Researcher: The target is a tail assembly chaperone from Bifidobacterium, possibly one domain of it: MTAKKNDTETPKKEFPETFGQLVEEYPELKGLPELVPARDFNAEQSADFTVLLTLLDTQMPGLDAKDDPMDAALLVARVVSISNDFYKGLAKDEKAYEQWATGRDGNVLFSAFLALSMFYRVELGKSEASRTPTETARSN

The starting design is a 65-residue minibinder: SDRFIRSFPEFMRFLIERLERAEGDGDAASAYAPFLTYAEIFYRAYPDLPPEELEEARRLYERAQ

This is the structural model for those sequences.
């Protein structure tokens, strides 16, 4: 028996659709306490999330970054700090959240927050799509 | 068009340029590991994007190690 034909490309894994799937793919999120889901954002949370996404979009291209590795580290620190403030505000148990966020490598937190931010971005887009399609009455 | 999708090509050009400059310098390349992580997550969320720039960034990062 020859196993050569089993080299076919496996199906691409879809981006996580549930928080449990997210943690399975991004173990940096293990132990993260329950957060307010995107569909339950109040107006302030939606606005604050837009600010976070805007930060990611404008800071990550590195338009003003110099060739100094320190500038990259400072950007990571800024992203972690702002993300932490936002997600702490979504935590249903703030003390448990603070414990989860404490004693962790900054690059690990950066990765965790990027995955989390992308998850919420996708989830919020789904919530908007379920509301946005305008039903046009076409009775004839 | 989505702001994220519009700005992401510029980010990938930046990342690739910095990884190219870091050739043979693993410490310099490692400073951009978080940015490669962002690229990986972005492509996971937008799988219809052409993967060539991500594959190039991965290759450059590995080579610099």
């Amino acid at each position: 028996m020859t196993a050569k034909k089993n080299d076919t490309e496996t199906p691409k894994k879809e981006f996580p659709e549930t928080f449990g799937q997210l943690v399975e793919e991004y173990p940096e999120l293990k132990g993260l306490p329950e957060l307010v889901p995107a569909r339950d954002f109040n107006a302030e949370q939606s606005a604050d999330f837009t600010v976070l996404l805007t930060l990611l979009d404008t800071q990550m291209p590195g338009l003003d970054a110099k060739d100094d590795p320190m500038d990259a580290a400072l950007l990571v620190a800024r992203v972690v700090s702002i993300s932490n403030d936002f997600y702490k505000g979504l935590a249903k148990d703030e003390k448990a959240y603070e414990q989860w966020a404490t004693g962790r490598d900054g690059n690990v937190l950066f990765s965790a927050f990027l995955a989390l931010s992308m998850f919420y971005r996708v989830e919020l887009g789904k919530s908007e799509a379920s509301r946005t399609p305008t039903e046009t009455a076409r009775s004839n | 068009s989505d702001r994220f999708i519009r700005s992401f090509p510029e980010f990938m050009r930046f990342l690739i340029e910095r990884l190219e400059r870091a050739e043979g310098d693993g410490d310099a390349a490692s400073a951009y590991a978080p940015f490669l992580t962002y690229a990986e997550i972005f492509y996971r969320a937008y799988p219809d994007l052409p993967p060539e720039e991500l594959e190039e960034a991965r290759r450059l990062y590995e080579r610099a190690q």

What is the site like?

Modeller: It is mostly helical, with a hydrophobic stretch including target Met60, Leu75, Phe110, Leu114 and Met118, flanked by charged residues such as Glu25 and Asp67. The binder meets it with two helices. All structures and binding changes here are computed, not measured.

Researcher: Does F35R undermine what the starting design does well?

Modeller: Yes, the predicted loss is large. Phe35, on the binder's second helix, rests against target Met60, Ala72, Leu75 and Phe110. Arginine leaves no reliable pose, probably because this greasy pocket cannot accommodate a charge.

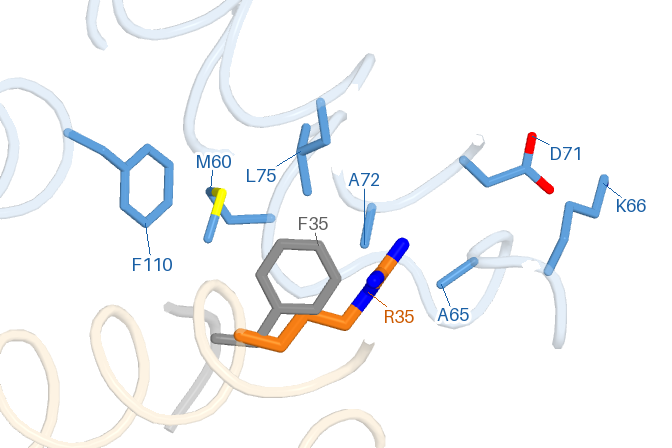
F35R near target Met60, Ala72, Leu75 and Phe110, with the old side chain gray, the new one orange and target residues blue. Here and below, any dashes link polar atoms that lie close in one sampled model; the discussion ignores those that don't recur across predictions.

Researcher: How does R3S/F4N/S7D/A45G compare with the incumbent, our best design so far?

Modeller: It probably underperforms, and its placement is uncertain. Binder Arg3 and Ser7 only graze the target, but Phe4 lies against target Leu53, Asp57 and Arg121, and Ala45 against Phe15 and Met118. Lost packing, or a new acid near target Asp57, could be responsible.

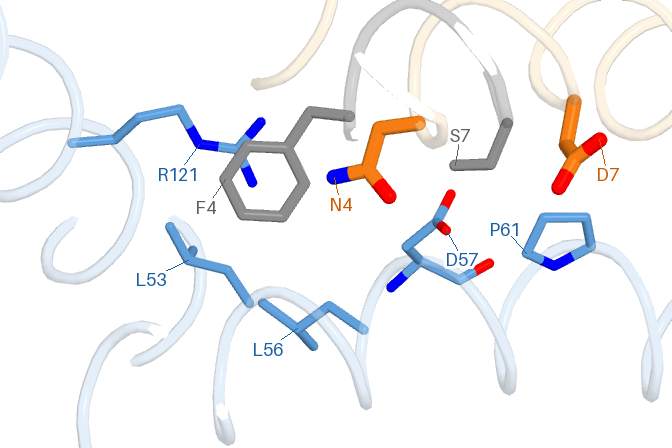
F4N and S7D near target Leu53, Asp57, Pro61 and Arg121.

Researcher: Could P34H/F35L boost binding?

Modeller: No, it likely reduces binding sharply. Binder Pro34 sits on target Val76 and Phe110, beside Phe35. With no dependable pose, I can only suggest that histidine crowds this spot or leucine underfills the pocket.

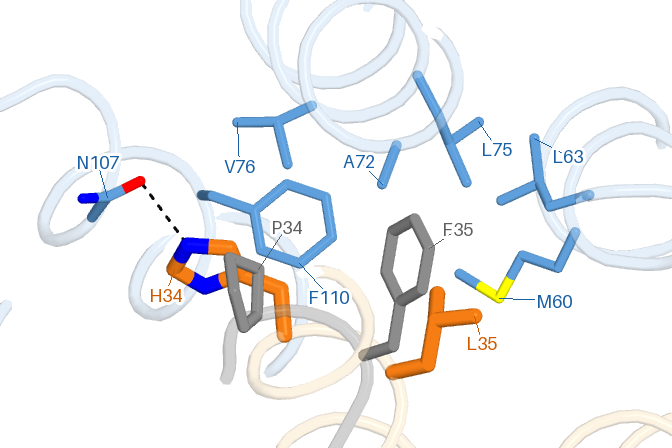
P34H and F35L near target Met60, Leu75, Val76 and Phe110.

Researcher: Does A45V undermine the incumbent?

Modeller: Yes, predicted binding falls. Valine keeps alanine's contacts with target Phe15 and Met118. Binder Phe4 now reaches Met118, but Tyr46 loses it, and Glu10 leaves target Pro61. The extra bulk may nudge the binder out of place.

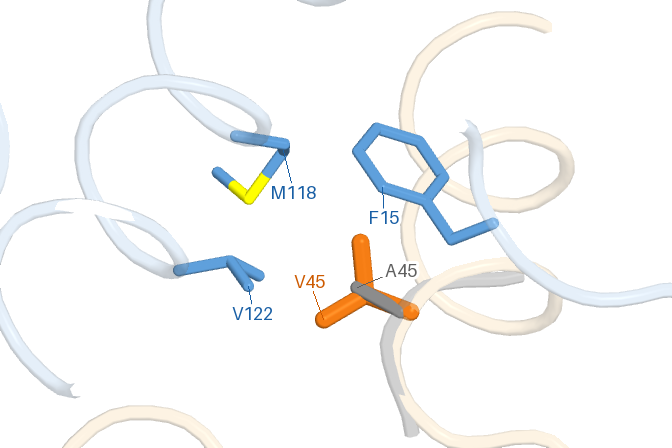
A45V beside target Phe15, Met118 and Val122.

Researcher: Evaluate A45Q against the incumbent.

Modeller: It probably underperforms badly, with no convincing pose. A longer, polar side chain seems ill suited to the snug nonpolar spot alanine occupies.

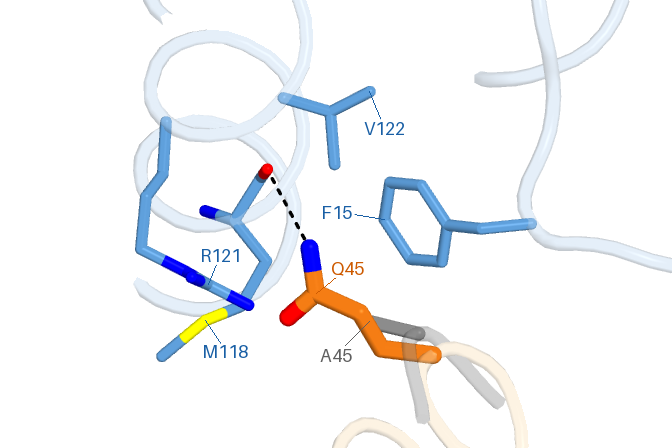
A45Q beside target Phe15, Met118 and Arg121.

Researcher: Could F11T/Y32W/R44F strengthen binding?

Modeller: No, it likely weakens it. Binder position 11 loses target Met60 and Pro61, Glu10 also leaves Pro61, and Trp32 keeps tyrosine's contact with target Ala72. Binder Phe44 packs broadly, but gives up arginine's salt bridge to target Glu25 and hydrogen bonds to the Lys13 and Glu14 backbone. Either set of losses could matter.

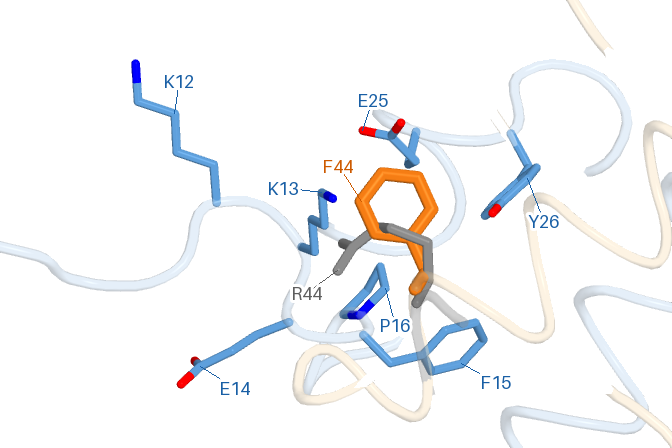
R44F among target Lys13, Glu14, Phe15, Glu25 and Tyr26.

Researcher: Does E10K/R44A cost the incumbent anything?

Modeller: Yes, modelled binding drops and the pose is unresolved. Binder Glu10 normally touches target Pro61. I suspect position 44 more, since alanine cannot make arginine's polar bonds, but the swaps come together.

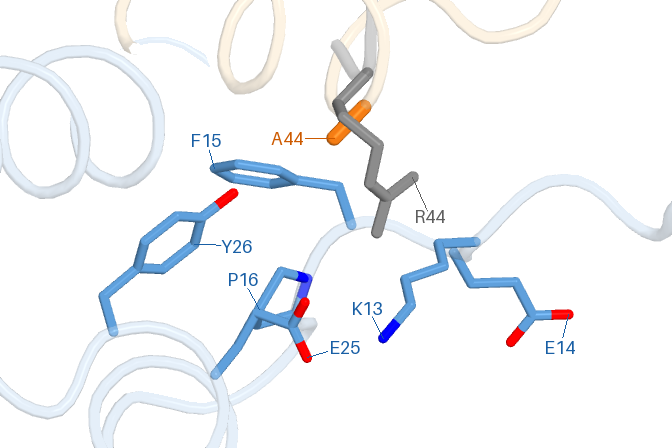
R44A near target Lys13, Glu14, Phe15 and Glu25.

Researcher: How does A31K/A45E fare?

Modeller: It probably falls far short, without a trustworthy pose. Binder Ala31 touches target Pro69, so both swaps put long, charged side chains where alanines meet nonpolar surface. Either could be disruptive.

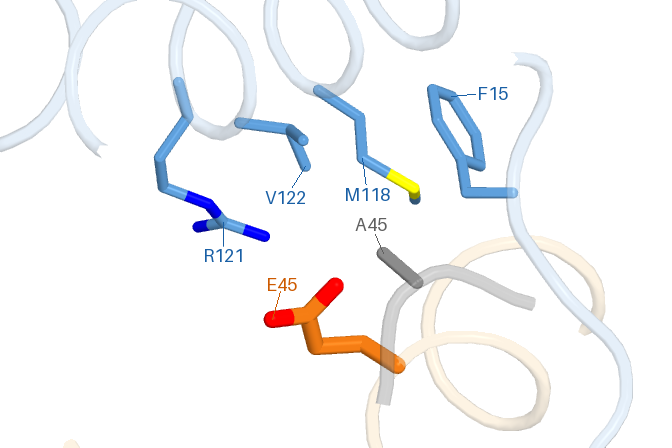
A45E near target Phe15, Met118 and Arg121.

Researcher: Could F14G raise affinity?

Modeller: Yes, it likely does, and this becomes the incumbent. Binder position 14, on the first helix, loses target Pro61, while Arg18 gains target Asp64 and Phe35 gains Val76. Glycine usually destabilizes helices, but removing the ring may let the binder settle closer.

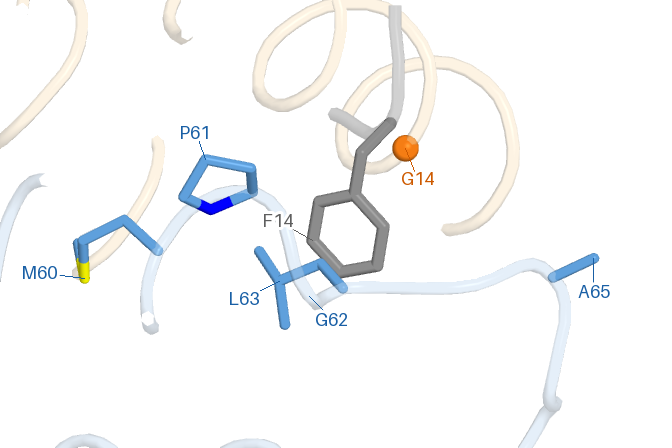
F14G beside target Met60, Pro61 and Leu63.

Researcher: Does S7N/R21K undermine that design?

Modeller: No, it is predicted to build on it, and both swaps stay. Binder Asn7 keeps serine's hydrogen bond to target Asp57 and adds packing there. Lys21 forms a salt bridge with target Asp67, which Arg21 only brushes in the F14G design. Binder Asp2 also pairs with target Arg121, and Tyr32 reaches target Leu63. Neither swap can take sole credit.

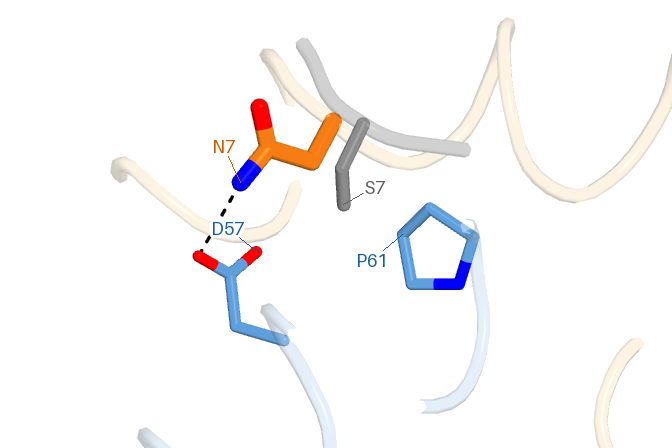
S7N beside target Asp57 and Pro61.

Researcher: Evaluate I5L/P9L/E10K/R18Q.

Modeller: It probably outperforms the incumbent, and replaces it. Neither new leucine holds a target contact. Binder Lys10 stays on target Pro61 and removes a like-charge pairing with Asp64. Gln18 trades arginine's salt bridge to target Asp67 for a hydrogen bond, and bonds to the backbone of Leu63 and Asp64 instead of Lys66. Binder Asn7 gains Pro61 as Phe11 loses it; Asp2 loses its salt bridge, and Phe4 leaves target Leu53. A better match to this acidic stretch may outweigh those losses.

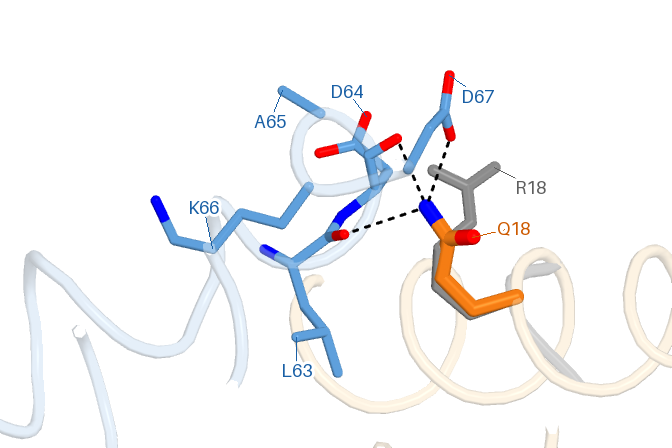
R18Q near target Leu63, Asp64, Lys66 and Asp67.

Researcher: Could E17S boost binding?

Modeller: No, binding likely stays level, so the incumbent keeps Glu17. Serine removes a like charge near target Asp64 but makes no lasting contact. Perhaps water already screens that repulsion.

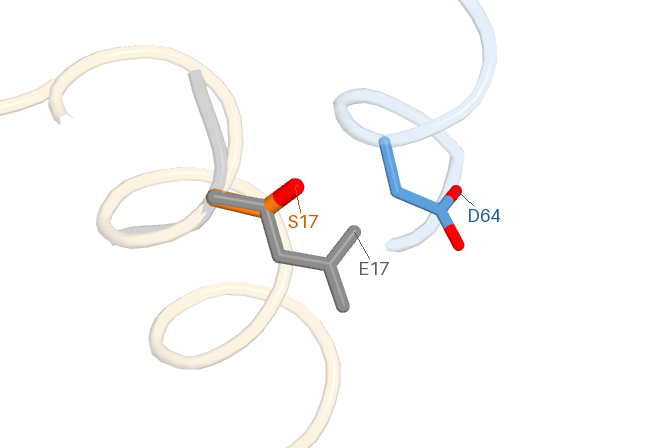
E17S near target Asp64.

Researcher: Does F35Y/R44Q/D48N undermine the incumbent?

Modeller: Yes, severely, in the prediction. Binder Tyr35 hydrogen-bonds to the backbone of target Ala72 but loses Phe110. Gln44 hydrogen-bonds to target Glu25 and Tyr26, giving up arginine's salt bridge and backbone bonds. Asn48, in a binder loop, loses aspartate's salt bridge to target Lys12. The new bonds apparently cannot cover the combined losses.

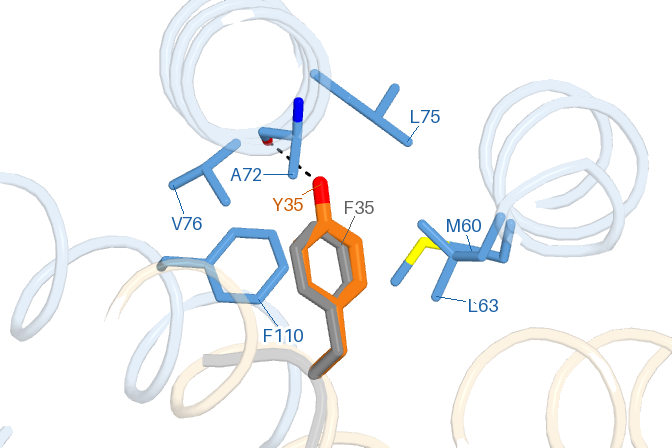
F35Y among target Met60, Leu63, Ala72, Leu75, Val76 and Phe110.

Researcher: How does N7T/F42M/A45L/D48Y compare?

Modeller: It probably does much worse, with no credible pose. The swaps alter binder contacts with target Asp57 and Pro61 at position 7, Met118 at 42 and 45, and Lys12 at 48. Crowding by Leu45 would fit the valine result, though it isn't isolated.

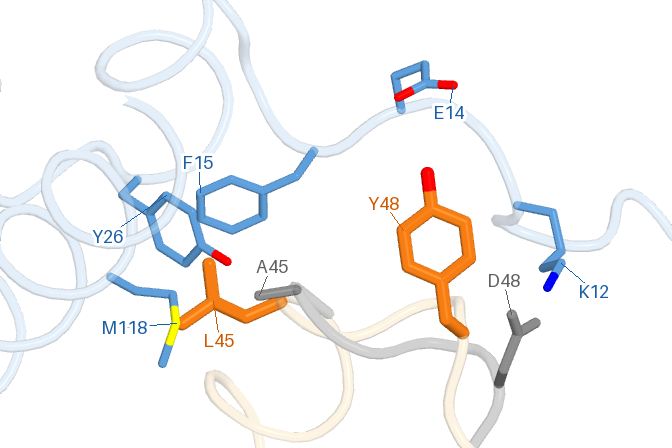
A45L and D48Y, laid onto the earlier design's pose, near target Lys12, Phe15 and Met118.

Researcher: Could L15F/K21R/Y32L/R44N improve affinity?

Modeller: No, a steep drop is expected, and the pose is unclear. Binder Leu15 and Tyr32 both touch target Leu63, and Lys21 pairs with Asp67. Leucine cannot make Tyr32's hydrogen bond to the target Lys66 backbone, and asparagine lacks Arg44's reach and charge. Any of these swaps could contribute.

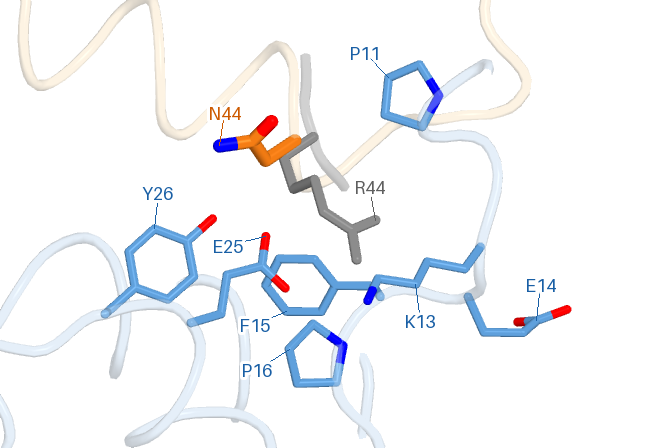
R44N, laid onto the earlier design's pose, near target Lys13, Glu14 and Glu25.

Researcher: Does F4L/A28L/P51R undermine the incumbent?

Modeller: No, it improves predicted binding and takes over. Binder Leu4 keeps target Arg121 but drops Asn140, and loop position 51 stays off the target. Leu28, on the second helix, reaches target Pro69, which alanine does not. That added nonpolar contact is a plausible but unproven cause.

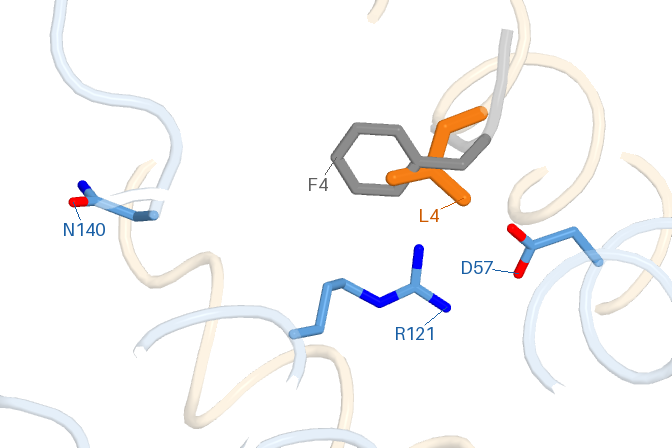
F4L near target Asp57, Arg121 and Asn140.

Researcher: Evaluate F11W/Y38W/Y46F.

Modeller: It probably underperforms by a wide margin. Binder Trp38 adds target Leu56 and Met118 to tyrosine's Met60 and Leu114, and Phe46 keeps Met118. But Trp11 retains only Met60, losing target Leu63, as does binder Leu15. Binder Lys10 leaves target Pro61, and Glu17 moves away from Asp64. The larger rings may push the first helix outward.

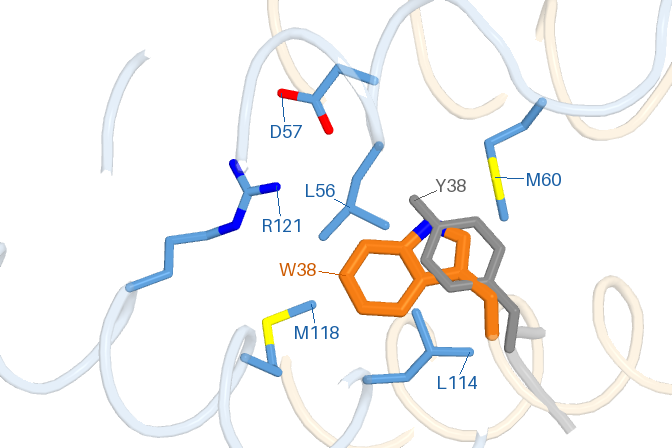
Y38W among target Leu56, Met60, Leu114 and Met118.

Researcher: Which design is best overall?

Modeller: The one carrying F4L/I5L/S7N/P9L/E10K/F14G/R18Q/R21K/A28L/P51R. It is predicted to bind far better than the start, with a confidently modelled interface.

Its sequence is: SDRLLRNFLKFMRGLIEQLEKAEGDGDLASAYAPFLTYAEIFYRAYPDLPREELEEARRLYERAQ

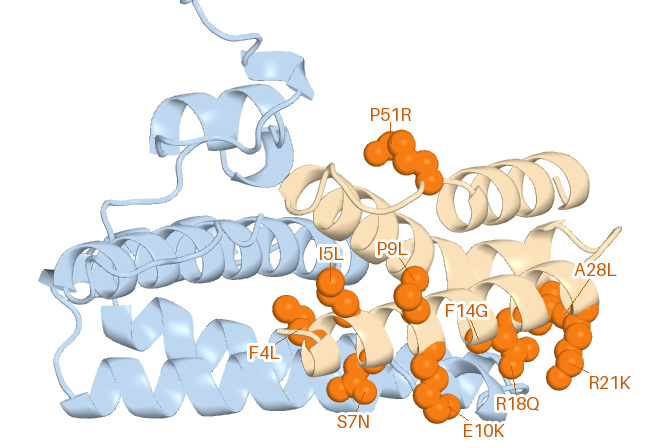
The final complex, with the target pale blue, the binder pale orange and side chains that differ from the start as orange spheres.

Researcher: What does this target want from a binder?

Modeller: The predictions favor a closely fitted hydrophobic second helix. Binder Phe35 fills the pocket around target Met60, Leu75 and Phe110, supported by Pro34, Tyr38, Ile41 and Phe42, while Leu28 extends to target Pro69. Position 45 does best as alanine against target Phe15 and Met118. Every design replacing binder Arg44 fares worse, always alongside other swaps, suggesting that a long, positive side chain suits target Glu25 and the nearby backbone.

On the first helix, they favor Phe11 against target Met60 and Leu63, glycine over phenylalanine at 14, and polar or positive side chains along the target's Pro61 to Asp67 stretch, as with binder Lys10, Gln18 and Lys21. They argue against a charge at 35, extra bulk at 45 and, less certainly, tryptophans at 11 and 38.